# A nanobody against a fungal riboflavin kinase

Our target was a fungal riboflavin kinase, the enzyme that converts riboflavin into flavin mononucleotide. The site was a pocket built from strands and a helix, with a glycine-rich loop on one side and a threonine-bearing loop on the other.

Here is the target: MTERQLIVGPETVEKPYPVYLKGEITKGFGRGSRELGVPTANLPQDVADSAASVLETGVYYGWARACHTDKVYPMVMSYGWNPFYKNEKRSAEVHLINTFPEDFYGEELRVIVLSYIRPELNYTTLDALIKDIMFDIEVSKHSLEREDYLKYSKDDFFKD

And here is the starting nanobody: ELQLVESGGGLVQAGGSLTVSCAASGDISRLLIMGWSRQAPGKERELVAEIDSYGNTDYADTVKGRFTISRDNAKNTLYLQMNSLKPEDTAMYYCAALVYHGFSTEDHWGQGTQVTVSG

Modelled complex:
């Protein structure tokens, strides 16, 4: 994978997408937000587990809304294995693109997952990890501008 | 669950040498950086040396030329060879690892091993 594309996924949203997730969010793992400038929030364990029926591990893009605001944000999600359960349970770690401070924690987050970006990769350096995450963010932003993806930012799932 | 266990600390005369070790076990597949930090009484913890998975090293200015970090990948063990020790090197020495999970990184620390330099 020597060259990554900014537009990922088909022109129209295809099965199994959209995938709808919601739950009260908590802090992500460790200090990712301070070290990487990419604050994240974990969806509840039961929500992460339920998504295993339709999602493989990897990195995804879509839309998300925290309940204290009307604003719907583009997002990236790392869907992987939870290290606190000996990698026997899934984890869903969401970064809202247009970063806000930790006051999102404890709020309900609603997430529409629209496409897969890439598999989980092994990294040997912090710089390589950061570089791929920052590219994932650009993929999400550009891929969501397409009409069939953009319409989900106004989906009734985000309305109270 | 990554575990880091230090050993090899002790009392040594100024000008002497000592090697401390850190055995890593458990989930070592997501290690990005390993290293040594130290904390003297009443002081903040400071980075001493780091080594990445390619073997690239970085040292604090205060220890350059005297300390050597290395790792034995077969044993999953990190070493710090300390030569020309000074009383100022007296501290608790902690093994540290930076690991990643998804979009996040996490520091893991060992329990520390005491190095005391007298004279």

None of these binders was made or assayed, and all structures and binding effects are predictions. Numbering runs sequentially along each chain, without an antibody scheme.

At the start, the binder's CDR3 loop reached into the pocket, while CDR1 and CDR2 met the rim around the target's Thr124 and Thr125. Each trial mutated the best design so far and was compared with it.

## CDR3 and the pocket

Trial 1 combined Phe103→Ser and Thr105→Glu in CDR3, and the modelled interaction got much weaker. The binder's Phe103 had nestled among the target's Thr40, Val59, Val76, Met77, Ser78 and Ile133, while its Thr105 shared a backbone hydrogen bond with target Arg31. The variant could not be placed reliably. Serine probably left a largely hydrophobic pocket empty, though we cannot separate the two mutations.

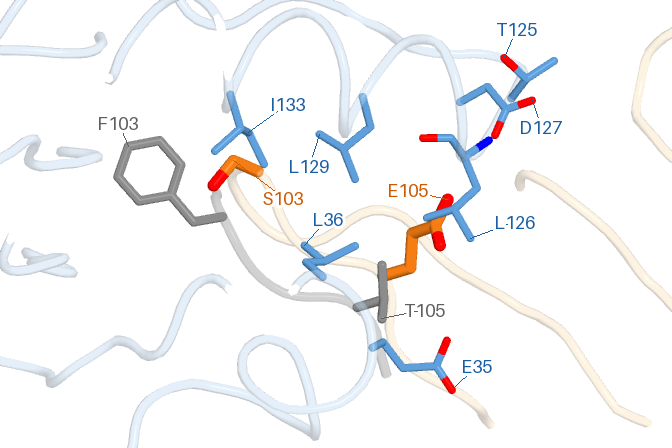
Phe103→Ser and Thr105→Glu are laid onto the earlier pose, with old side chains gray, new ones orange, and target residues including Leu36, Leu126 and Ile133 blue. Each close-up shows one of several predicted models, with close polar atoms joined by dashes; the text counts only contacts that most of the models share.

Trial 2, Tyr54→Gly in CDR2 with Phe103→Pro, was predicted to destabilize the complex greatly. Binder Tyr54 had lain against target Thr124 and Thr125, and the backbone of binder Phe103 had hydrogen-bonded to target Glu93. No dependable arrangement emerged afterward. Proline has neither an aromatic ring nor a backbone NH, which may explain this, although losing the tyrosine could have contributed.

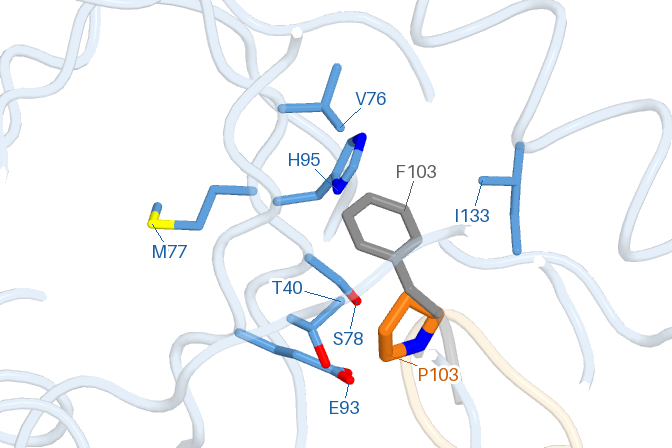
Phe103→Pro is overlaid on the earlier pose, near target Thr40, Val76, Glu93 and Ile133.

In trial 3, Gly102→Tyr in CDR3 made the modelled interaction weaker. The glycine had only grazed the target's Ser78, Glu93, Leu129 and Ile133, and with tyrosine the binder's position became uncertain. Sparse contact need not mean spare room: the loop may have needed glycine's small size or flexibility here.

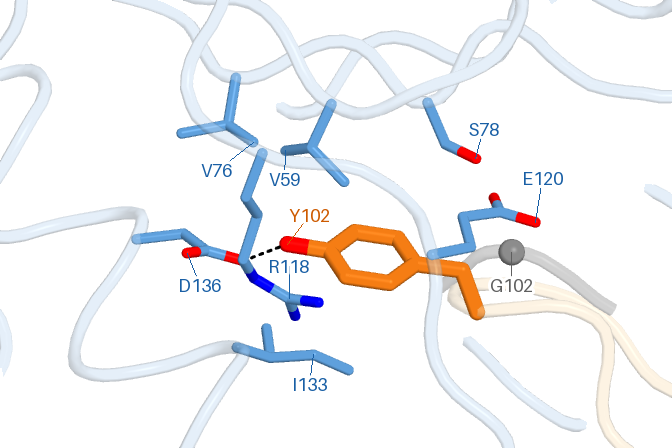
Gly102→Tyr is shown with target Val59, Ser78, Arg118 and Ile133.

## Between the rim and the pocket

Trial 4 brings us to Ser53→Gly in CDR2, which was predicted to stabilize the complex. Serine had hydrogen-bonded to the backbone of target Thr124, and glycine made a backbone-to-backbone bond there. Binder Asp52 also settled against target Thr125, while binder Leu32 lost touch with target Thr124. Removing the side chain plausibly let the backbones meet more comfortably. The mutation was carried forward.

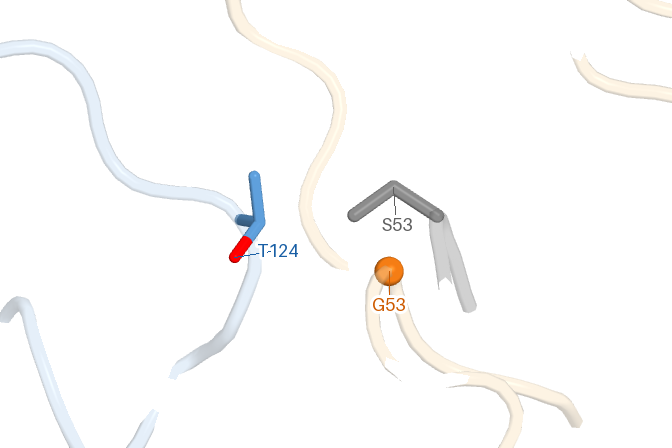
Ser53→Gly appears beside target Thr124.

With Phe103→Gln, in trial 5, the modelled interaction became far weaker. Phenylalanine had occupied the pocket between the target's strands and Ile133, whereas the glutamine variant had no trustworthy placement. A flexible, polar amide was presumably a poor substitute for a flat ring among valines and isoleucine.

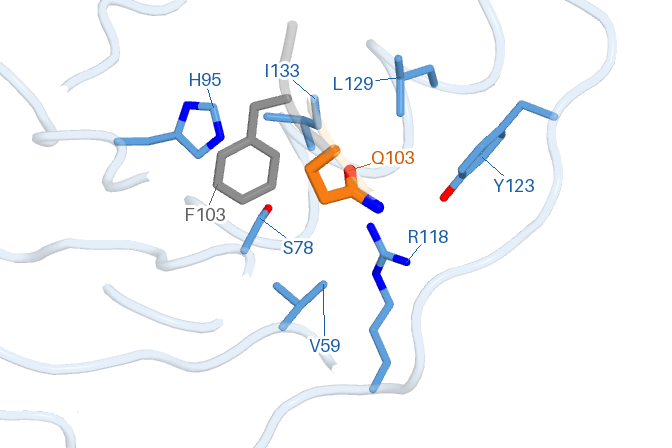
Phe103→Gln is drawn with target Val59, Ser78, His95 and Ile133.

Trial 6 paired Ile33→Ala in CDR1 with Phe103→Ile, and the prediction was a less stable complex. Binder Ile33 had touched target Leu126, but alanine found no lasting partner. Binder Ile103 still reached target Thr40, Ser78 and Ile133, yet lost Val59, Val76, Met77 and the bond to Glu93. New polar contacts elsewhere, including a salt bridge from binder Glu50 to target Arg34, did not compensate. An underfilled pocket seems a likely cause, though either mutation could have mattered.

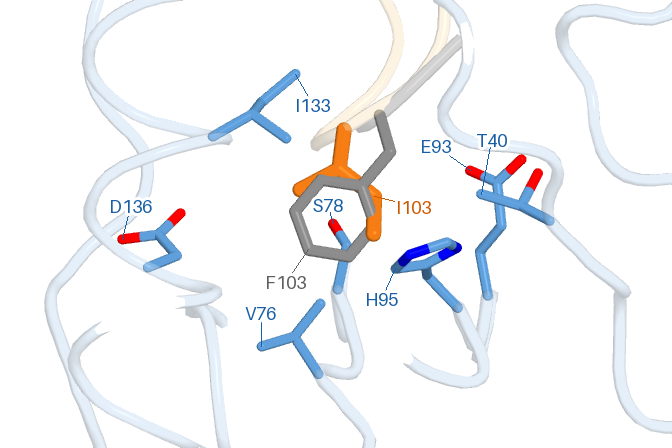
Phe103→Ile is seen with target Thr40, Val76, Ser78 and Ile133.

Trial 7 was Leu32→Lys in CDR1, and it sharply weakened the modelled interaction. Leucine had rested on the target's Tyr123, Thr125 and Leu126, where the rim loop meets the helix. With lysine, no clear binding mode was found, perhaps because this partly greasy patch accommodated a charge poorly.

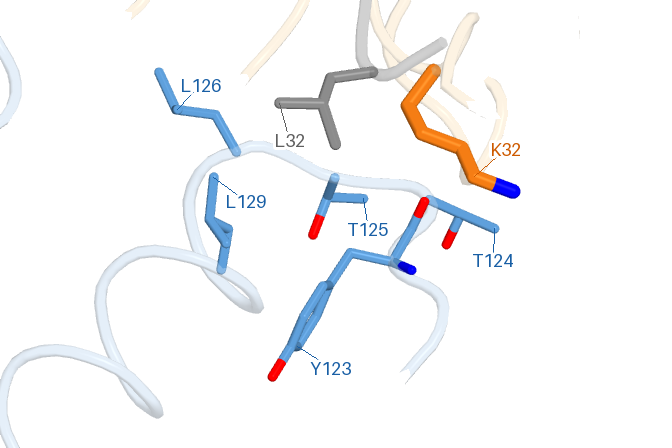
Leu32→Lys is superimposed on the earlier pose, beside target Tyr123, Thr125 and Leu126.

For trial 8, Asn56→Arg in CDR2, the modelled interaction got stronger. Asparagine had made no consistent contact, whereas arginine formed a salt bridge with target Asp127, and binder Leu32 regained target Thr124. The longer, positive side chain apparently reached a carboxylate that asparagine could not. Arg56 joined Gly53 in the best design so far.

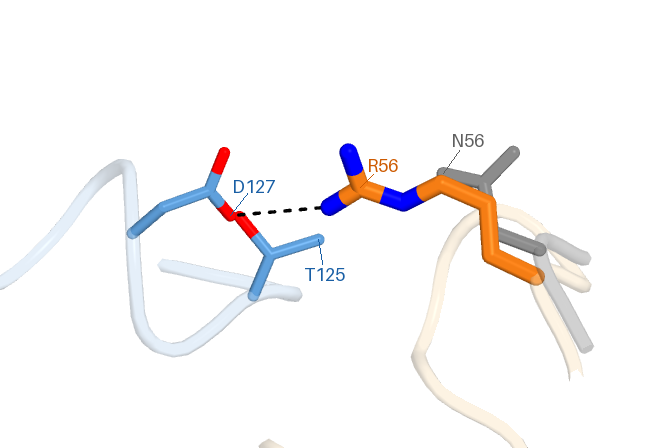
Asn56→Arg is pictured with target Thr125 and Asp127.

Trial 9 introduced Tyr54→Asp and Asp58→Asn, both in CDR2, and together they were predicted to stabilize the complex. Binder Asp54 leaned on target Thr125 just as tyrosine had, and binder position 58 made no sustained contact before or after. The pair shifted a negative charge along the loop, but the contacts do not explain the gain, and neither mutation can take the credit alone. Both were kept.

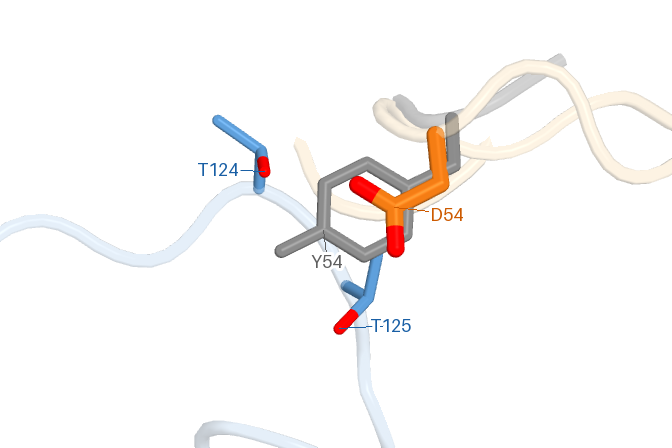
Tyr54→Asp is shown next to target Thr124 and Thr125.

## The base and tip of CDR3

In trial 10, Leu98→Pro brought a large predicted destabilization. At the base of CDR3, leucine had pressed against the target's Arg34 and Leu126, and the proline variant could not be positioned with any certainty. Proline may have both removed that packing and distorted the backbone leading into the loop.

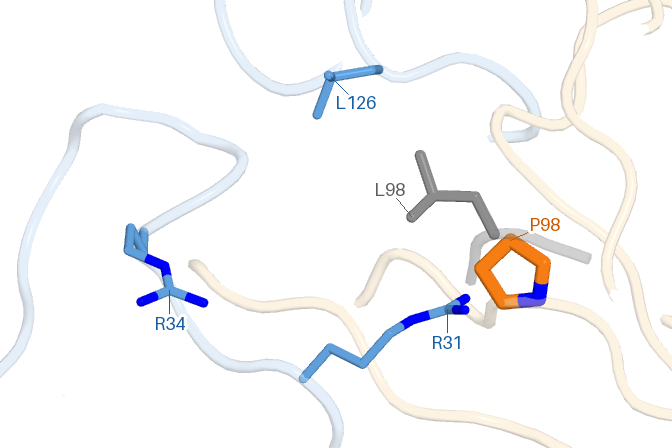
Leu98→Pro appears with target Arg31, Arg34 and Leu126.

Trial 11 made the mutation Phe103→Trp, and the modelled interaction grew much weaker. Yet tryptophan kept phenylalanine's partners and added target His95. Elsewhere, binder Asp107 gained a salt bridge to target Arg31, but binder Glu50 and Leu98 let go of target Arg34, and binder Ser104 lost its hydrogen bond to target Thr40. The bigger ring may have fitted only by unsettling its surroundings.

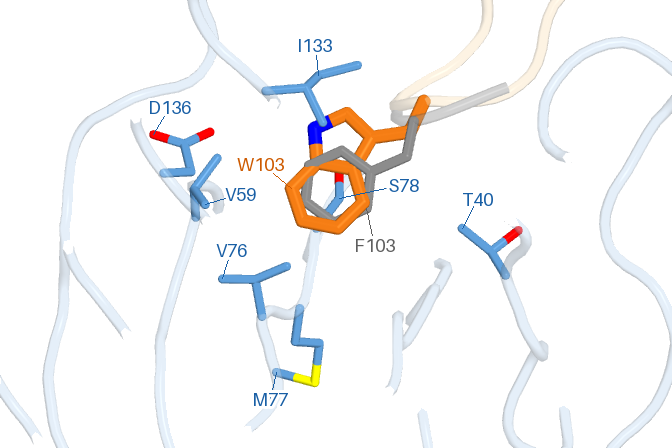
Phe103→Trp is drawn among target Thr40, Val59, Val76, Met77 and Ile133.

## The loops on either side of the pocket

Trial 12 returned to CDR1 with Leu32→Thr, which was predicted to destabilize the complex severely. Leucine had spanned target Tyr123 through Leu126, while threonine reached only Thr124 and Thr125. Binder Ile33 picked up target Leu126, but contacts with target Arg34 fell away. A shorter, more polar side chain probably covered the hydrophobic ends of this patch poorly.

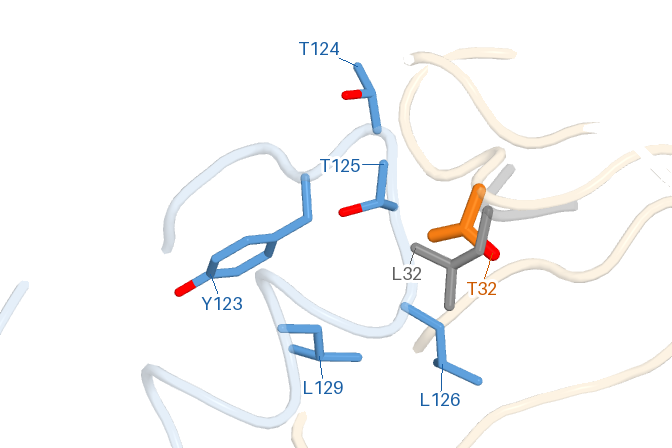
Leu32→Thr is displayed against target Tyr123 through Leu126, and Leu129.

Trial 13 combined Leu32→Thr with Glu106→His in CDR3, giving a far weaker modelled interaction. This time threonine touched target Leu126 but still missed Tyr123. Binder Glu106 had merely brushed target Arg31 and Gly32, and histidine made no lasting contact. Binder Thr105 also lost hydrogen bonds to target Arg31 and Arg34. Since threonine alone had been so costly, we learn little about the histidine.

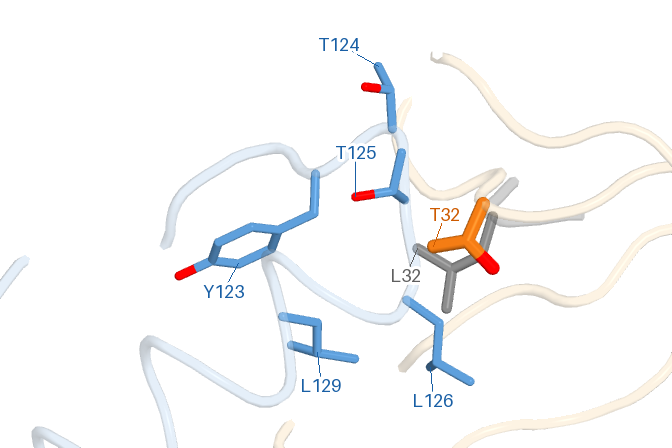
Leu32→Thr from trial 13 is shown with target Tyr123, Thr124, Thr125 and Leu126.

Asp54→Glu, in trial 14, left the predicted stability essentially unchanged. Both acidic side chains lay against target Thr125, suggesting that this CDR2 position had room for an extra methylene but no use for it. The binder kept Asp54.

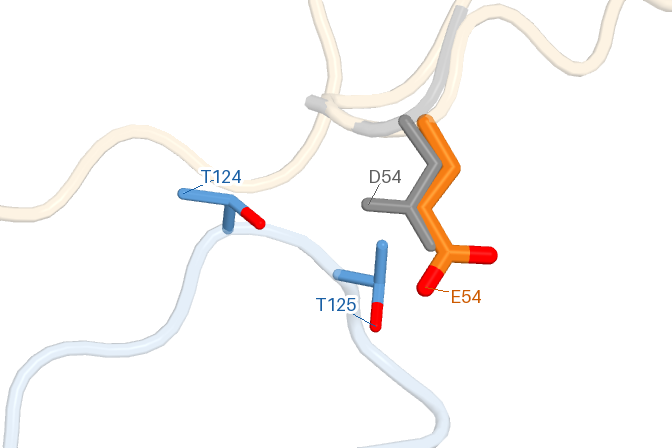
Asp54→Glu is seen beside target Thr124 and Thr125.

In trial 15, Thr105→Val in CDR3, the modelled interaction stayed about as strong. Threonine had hydrogen-bonded to the backbone of target Arg31, Gly32 and Arg34 and touched Leu36. Valine, similar in shape but without a hydroxyl, simply rested on target Gly32 and Leu36. Binder Glu106 gained contact with target Gly30, while binder Glu50 and Leu98 lost target Arg34. Packing may have offset the missing bonds, though the contacts do not fully explain the tie. Threonine was retained.

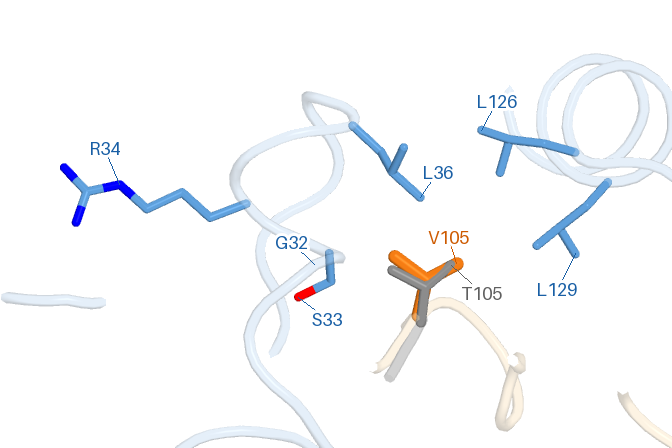
Thr105→Val is pictured with target Gly32, Ser33, Arg34 and Leu36.

Trial 16, Leu32→Phe, was predicted to destabilize the complex by a wide margin. The ring kept leucine's partners and added target Leu129. However, binder Leu98 lost target Arg34 and Leu126, and binder Glu50 lost its salt bridge, while new polar contacts formed with target Thr124 and Arg31. The extra bulk may have crowded the base of CDR3 away from the target.

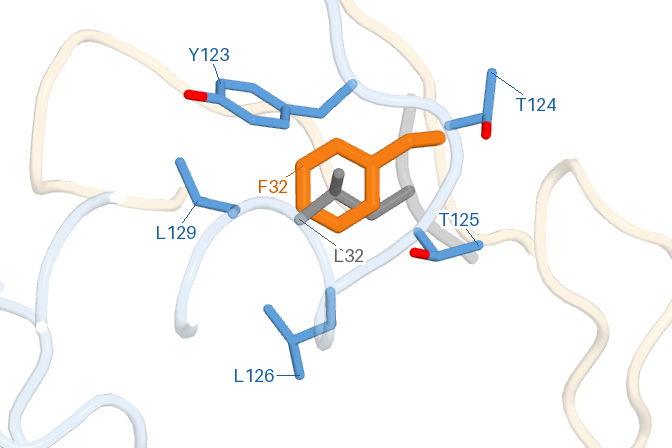
Leu32→Phe appears with target Tyr123, Thr125, Leu126 and Leu129.

## The whole interface

The best design overall came from trial 9 and carried Ser53→Gly, Tyr54→Asp, Asn56→Arg and Asp58→Asn, all in CDR2. Its interface was modelled with confidence, and its predicted interaction was far stronger than the starting design's.

Here is its sequence: ELQLVESGGGLVQAGGSLTVSCAASGDISRLLIMGWSRQAPGKERELVAEIDGDGRTNYADTVKGRFTISRDNAKNTLYLQMNSLKPEDTAMYYCAALVYHGFSTEDHWGQGTQVTVSG

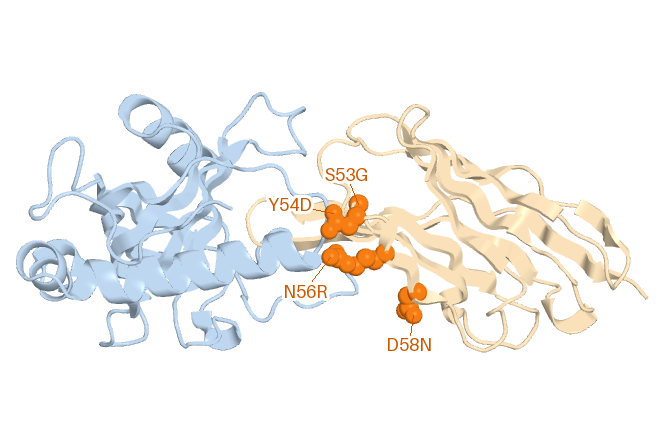
The whole final complex shows the target in pale blue and the binder in pale orange, with side chains that differ from the start as orange spheres.

So what does this target want? In the pocket, the predictions favored phenylalanine at binder position 103, with glycine beside it at 102. On the rim, they favored medium-sized hydrophobic side chains, binder Leu32 and Leu98, around target Leu126. Binder Tyr100 hydrogen-bonded to the rim's backbone, and binder Ser104 and Asp107 to the glycine-rich loop, though none of these was varied. Binder position 105 accepted threonine or valine.

In CDR2, the predictions favored glycine at 53 against target Thr124, either acidic residue at 54 alongside asparagine at 58, and arginine at 56. That arginine's salt bridge to target Asp127 appeared on its introduction but was not among the final contacts, so its role remains uncertain.

What the predictions argued against was disturbing the hydrophobic fit: smaller, larger or more polar side chains at binder positions 32 and 103, bulk at 102, and proline in CDR3 at 98 or 103. Even a ring that touched more of the target could give a much weaker modelled interaction.